The ethylene/succinate-forming enzyme, a bacterial 2-oxoglutarate-dependent protein, poses a mixed chemical problem. At the site considered here, aromatic rings and exposed leucines lie among charged loops, so a binder has to cover greasy surface while accommodating polar neighbours.

Target sequence: MHVQTVDYRSNDAPGHFVTSLRETGFAVLVNHPLPTALIGDIYRDWLDFFNGEAKQDYRFDPERQDGWFSTAVSETAKGSSIRDLKEFYHVFTWGRIPTELRDNALAYQEVASTLAAELLGWIEQCLPAEVTAGLSEPLSGMITASPNNLLRVLRYPPLSGDEAPGSLRAAAHEDINLITLLPAANAPGLEVRDRQGNWHAVSCEPGTMVVNVGDMLQEATAGWLPSTSHRVTNPTGEDARQSRISLPLFLHPRSEVVLSERHTADSYLNERLRELGIKK

The starting design was a helical minibinder of 91 residues: MSYEEIKKEIVRLQRRYMEAIDRIETEEGRALFREVLEEFGALLREEFPNLYEEEFREVEEEDLAGQLFGFAEISIELYVQISAVLEGEKR

Backbone model:
């Protein structure tokens, strides 16, 4: 298994991009159009947010399900300022967004969603005609103004060195959404599983964008594109000593979108919940 | 349980989680969280056994930081999915 690095600006980018998704569920874009400065500003500013006190005004609210979900302990109570636990913030365009972070978060969601729509267009033009004929609407339309699109800002703390052997930053999973965009950081740990169960590293050079197929896109393309299991391993060396921001954008279809003859996005979720509840 | 009842149970556990987080450096806070984790695990074993086996069992075996994060991640995801299904049923 080999996840391709595709030059977004090349004339053959759509074909190479779709071939990589078809073969692996993943592709890496170089020279993508998202501004490097915006991504860098988001990394810096959200790290400062997680290290500061303003996050206390945005604590997770179980009734709303938005806001800062923290596993961190207050350093004031213990006399330390270090946050050595994972924490995250779920950013929805309709939800609470910290005032100082709002403009860049929304700008990022806008430009990244625009790229996602373009990539879905590349997919559609490369699909077999029989698959394209089955689409209820253009793939890019499925995510248009979707209130379900989610930017997850995740902070991984530095490792202490006491972690269990084989522990992971993120356990193996498939994404349920349509398509995911993840800007790469200096510390790759992303691995994808092949059909034999073997894990393969994905290159995560700074300035690149990782793109992967979710379960709903697999359904919408009648299985032509695979939603591939992936995980994130713990960093080693110098990278293990650094906090890290992860910034996946999960593009979800609007709930009423018809994915296939069998499912809307809503009915697909209902079937998934039913499958999770099968007792054996 | 119905999905409405499961959603309410998730919110109840998330509120207790928030309470535990406020004092997680104390034995009282850690004990409260262990109760939350145990009750959530029991809910999943009963209502979503495949979710439990595929994801939550591994969370239970992690250190405290991993358990706190794993509870947050899985409970939010499950809540959102259940809410989407309930909303769709109204259509």

All structures and binding effects described here were computed, with none measured at the bench. Mutations were carried forward only if they improved on the running best.

## Trial 1: Gln81His

Gln81, on binder helix 4, rested against target Leu273. Introducing Gln81His gave no real shift in predicted binding. Histidine kept that contact and added target Ile176 and Leu269, but binder Val85 lost its packing on Leu273, perhaps offsetting the gain.

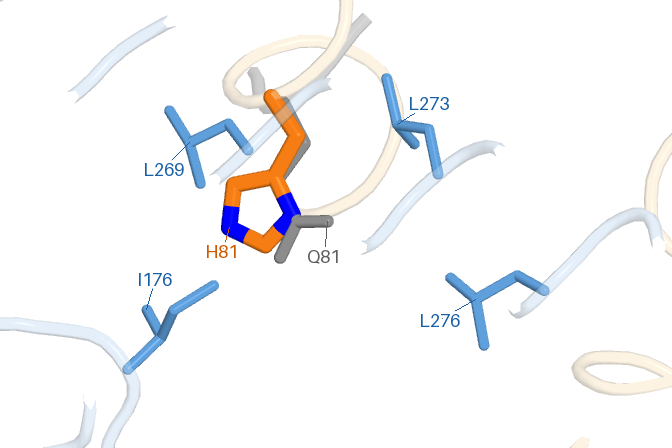
Gln81His, with the old side chain gray, the new one orange, and target Ile176, Leu269, Leu273 and Leu276 blue. The close-ups each come from a single predicted structure, whose polar contacts are dashed; the text counts only contacts that most of the models share.

## Trial 2: Tyr3Thr

Tyr3, on binder helix 1, also leaned on target Leu273. With Tyr3Thr applied, modelled binding was reduced. Threonine made no consistent target contact, probably because it was too short to span the gap.

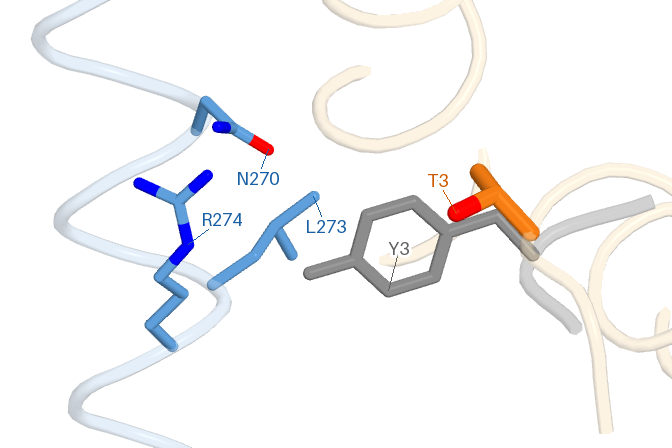
Tyr3Thr beside target Asn270, Leu273 and Arg274.

## Trial 3: Ala84Ile

Ala84, on binder helix 4, only grazed target Asp266 and Leu269. Once Ala84Ile was in the sequence, predicted affinity was higher, and the mutation was kept. Isoleucine packed against both residues and target Asn148, apparently filling space that a methyl group had left empty.

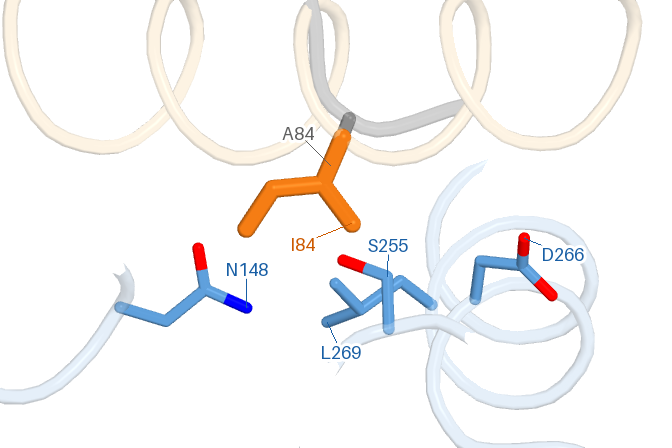
Ala84Ile among target Asn148, Ser255, Asp266 and Leu269.

## Trial 4: Arg15Ala

Arg15, on binder helix 1, lay against target Pro62 and formed a salt bridge with Glu63. In the Arg15Ala variant, the computed hold was essentially unchanged. Alanine merely brushed Pro62, suggesting that the bridge was worth little, as is common when water competes for the charges.

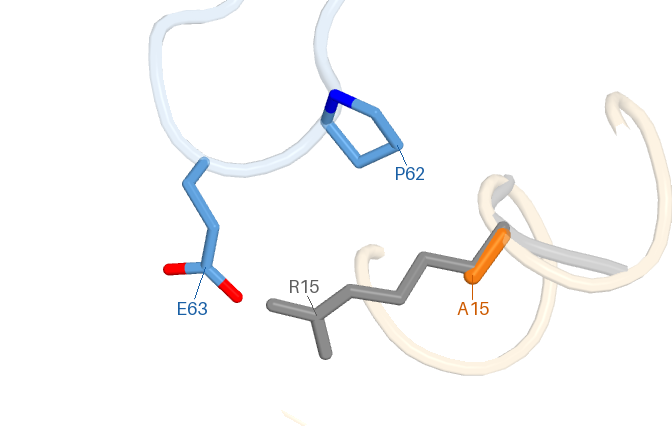
Arg15Ala beside target Pro62 and Glu63.

## Trial 5: Glu47Tyr + Leu51Met

Binder Glu47, on helix 2, skimmed target Gly277, while Leu51, on helix 3, packed against target Leu276. Glu47Tyr + Leu51Met was predicted to bind more loosely than the running best. Both positions kept their partners, but binder Glu46 lost its salt bridge to target Lys279. Methionine may have fitted less snugly, though neither mutation was tested alone.

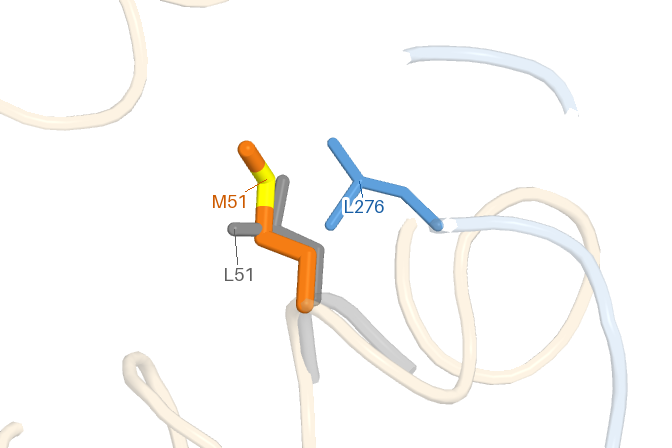
Leu51Met next to target Leu276.

## Trial 6: Met18Leu

Met18, on binder helix 1, touched target Arg59 and Phe60. With Met18Leu, the modelled binder gripped about as well as before. Leucine kept Phe60 and exchanged Arg59 for Pro62, plausibly an even trade in packing.

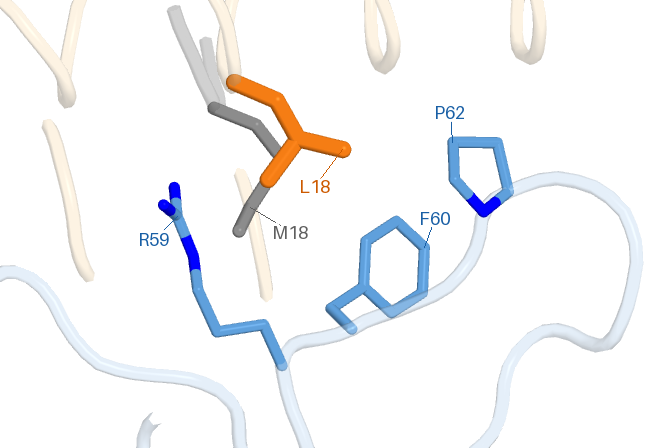
Met18Leu near target Arg59, Phe60 and Pro62.

## Trial 7: Glu25Asp + Asn50Gly

Glu25, in a binder loop, contacted target Val73 and Ser80. Asn50, on binder helix 3, packed against target Leu276 and hydrogen-bonded to the backbones of Glu275, Leu276 and Ile278. Introducing Glu25Asp + Asn50Gly left predicted binding about level. Aspartate met target Ser74, while glycine retained the backbone-to-backbone bond with Leu276, which may matter more than the side chain.

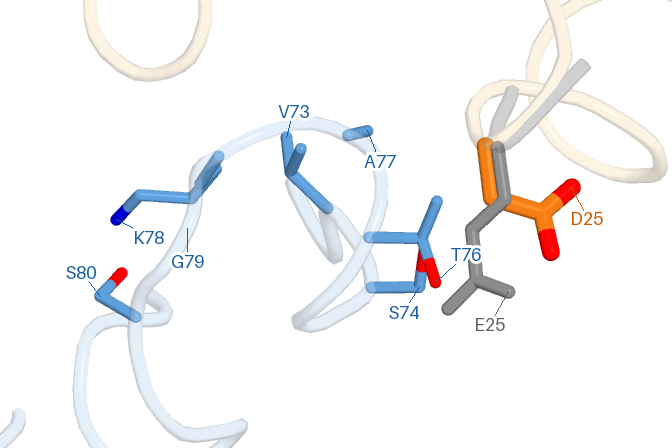
Glu25Asp alongside target residues including Val73, Ser74 and Ser80.

## Trial 8: Ala72Tyr

Ala72, on binder helix 4, sat against target Phe69 and Phe88. With Ala72Tyr applied, computed binding fell. Tyrosine kept both contacts and added target Phe60, so the contacts alone did not explain the decline. Its rigid ring may have crowded the aromatic patch, or its hydroxyl may have been costly to bury.

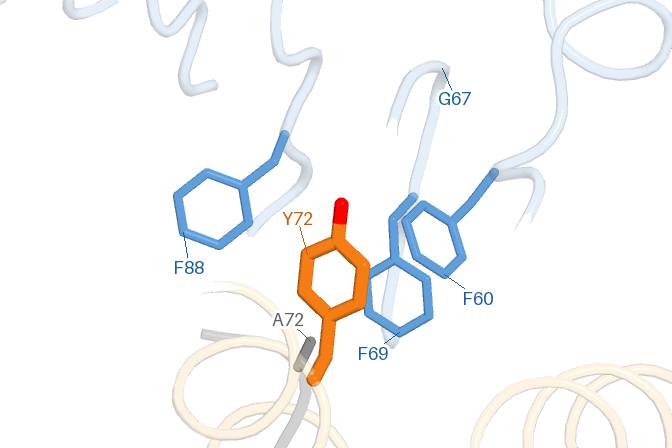
Ala72Tyr among target Phe60, Gly67, Phe69 and Phe88.

## Trial 9: Val80Phe

Val80, on binder helix 4, had no lasting contact with the target. Once Val80Phe was in place, predicted affinity rose, making this the running best. The ring reached target Asn148 and His252, probably burying surface beyond valine's reach, and binder Glu87 gained a hydrogen bond to target Ser255.

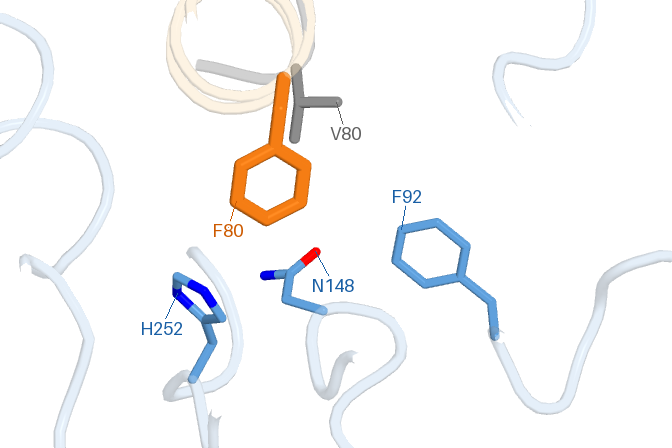
Val80Phe near target Phe92, Asn148 and His252.

## Trial 10: Glu25Val

Binder loop residue Glu25 now rested on target Val73. In the Glu25Val variant, the expected hold was about the same. Valine touched target Glu75 instead. Together with the earlier aspartate, this suggested a tolerant position.

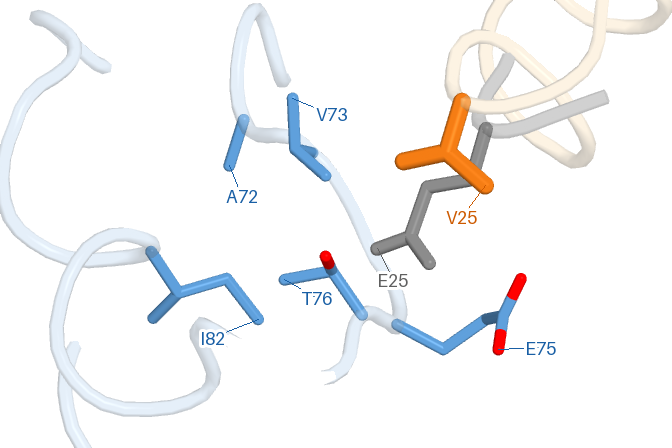
Glu25Val near target Ala72, Val73, Glu75, Thr76 and Ile82.

## Trial 11: Pro49Tyr + Asn50Arg

On binder helix 3, Pro49 lay against target Gly277 and Lys279, and Asn50 bonded to the target backbone at Glu275 and Leu276. Pro49Tyr + Asn50Arg was predicted to bind far more loosely than the running best. Neither new residue held on to the target, and binder Glu46 lost its links to target Lys279. Bulkier side chains or the loss of proline's rigidity may have dislodged this segment, but the two effects could not be separated.

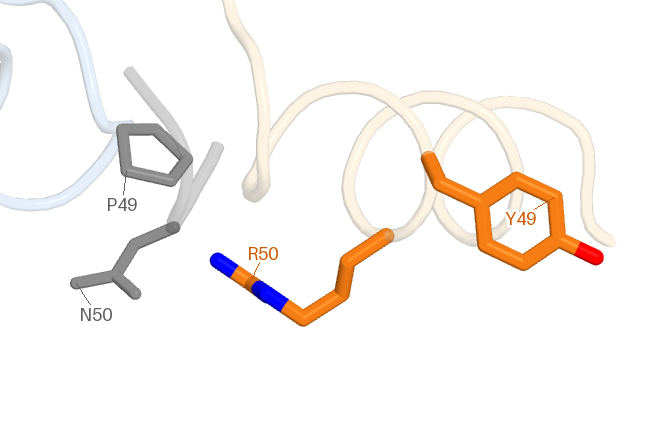
Pro49Tyr + Asn50Arg, with the old binder superimposed on the new pose and no target residue near enough to draw.

## Trial 12: Ile82Leu

Ile82, on binder helix 4, packed against target Leu273. With Ile82Leu, the modelled grip was much the same. Leucine seemingly supplied equivalent hydrophobic contact there, although binder Glu87 lost its bond to target Ser255.

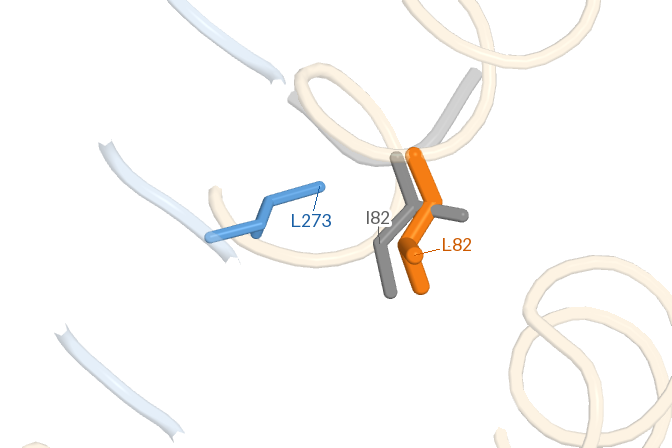
Ile82Leu beside target Leu273.

## Trial 13: Glu73Asp

Glu73, on binder helix 4, formed a salt bridge with target Arg152. Introducing Glu73Asp produced no clear shift in computed binding. The bridge survived, so the shorter acid apparently had enough reach.

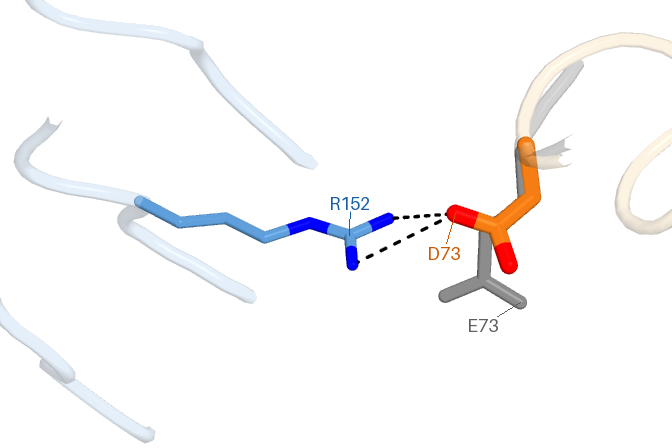
Glu73Asp beside target Arg152.

## Trial 14: Phe69Glu + Ala72Leu

On helix 4, the binder's Phe69 touched target Lys86, Phe88 and Leu154, while Ala72 met the target's own Phe69 and Phe88. With Phe69Glu + Ala72Leu applied, predicted binding was enhanced, and both were kept. The new glutamate and binder Glu73 each formed a salt bridge with target Lys86, and leucine settled against target Phe60, Phe69 and Thr71. Charge pairing may have helped, and leucine may fit where the larger, more polar tyrosine did not, but neither mutation could be credited alone.

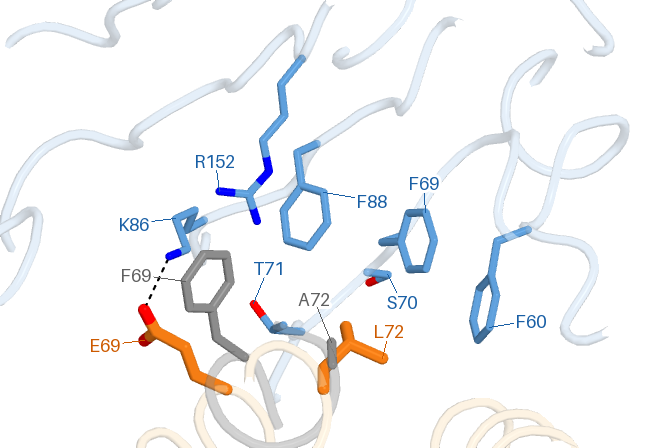
Phe69Glu + Ala72Leu among target residues including Phe60, Phe69, Thr71, Lys86 and Phe88.

## Trial 15: Glu87Tyr

Glu87, on binder helix 4, now made only glancing contact with target Ser255. Once Glu87Tyr was in the sequence, expected affinity stayed about level. Tyrosine packed against the serine, a small polar partner that probably offered a ring little reward.

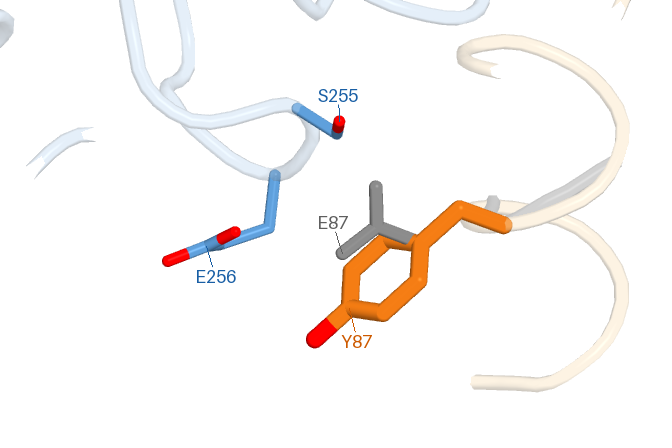
Glu87Tyr near target Ser255 and Glu256.

## Trial 16: Val11Leu

Val11, on binder helix 1, nestled against target Pro62 and Glu63. In the Val11Leu variant, the predicted hold was weaker. Leucine kept both partners, but binder Met18 and Tyr79 lost hydrogen bonds to target Arg59 and Glu63, respectively, and binder Ile76 lost contact with target His90. The longer side chain may have nudged the binder out of position.

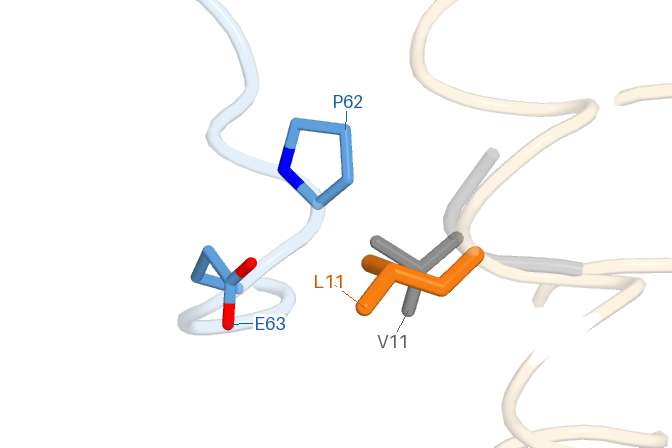
Val11Leu beside target Pro62 and Glu63.

## What this target wants

The best design came from trial 14 and carried Phe69Glu + Ala72Leu + Val80Phe + Ile84 in place of alanine. Its interface was modelled with confidence, and its predicted binding was far better than the start's.

Final sequence: MSYEEIKKEIVRLQRRYMEAIDRIETEEGRALFREVLEEFGALLREEFPNLYEEEFREVEEEDLAGQLEGFLEISIELYFQISIVLEGEKR

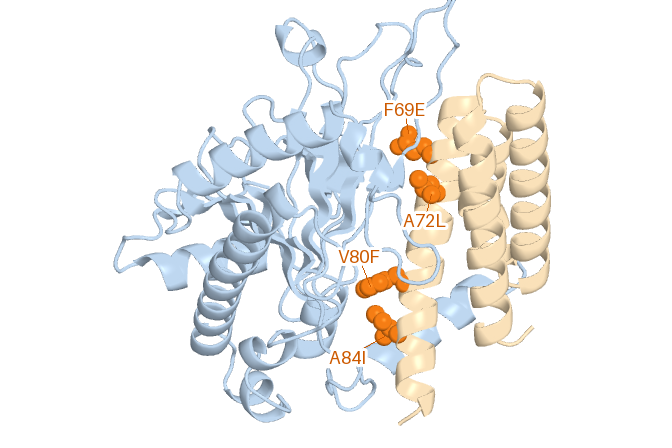
The final complex, with the target pale blue, the binder pale orange and side chains that differ from the start as orange spheres.

The predictions favored an interface built around binder helix 4, with substantial hydrophobic side chains: Phe80 against target Asn148 and His252, and Ile84 against target Asp266 and Leu269. They also favored the combination of Glu69 facing target Lys86 and Leu72 on the aromatic patch, with an acid at binder position 73 meeting target Arg152.

Elsewhere on the binder, they favored keeping Tyr3 against target Leu273, a compact valine at 11, and residues 49 to 51 close to the target backbone around Leu276. Binder positions 15, 18, 25, 81, 82 and 87 tolerated the substitutions tried. The changes to avoid, by these predictions, were threonine at 3, leucine at 11, tyrosine at 72, Glu47Tyr + Leu51Met and, above all, Pro49Tyr + Asn50Arg.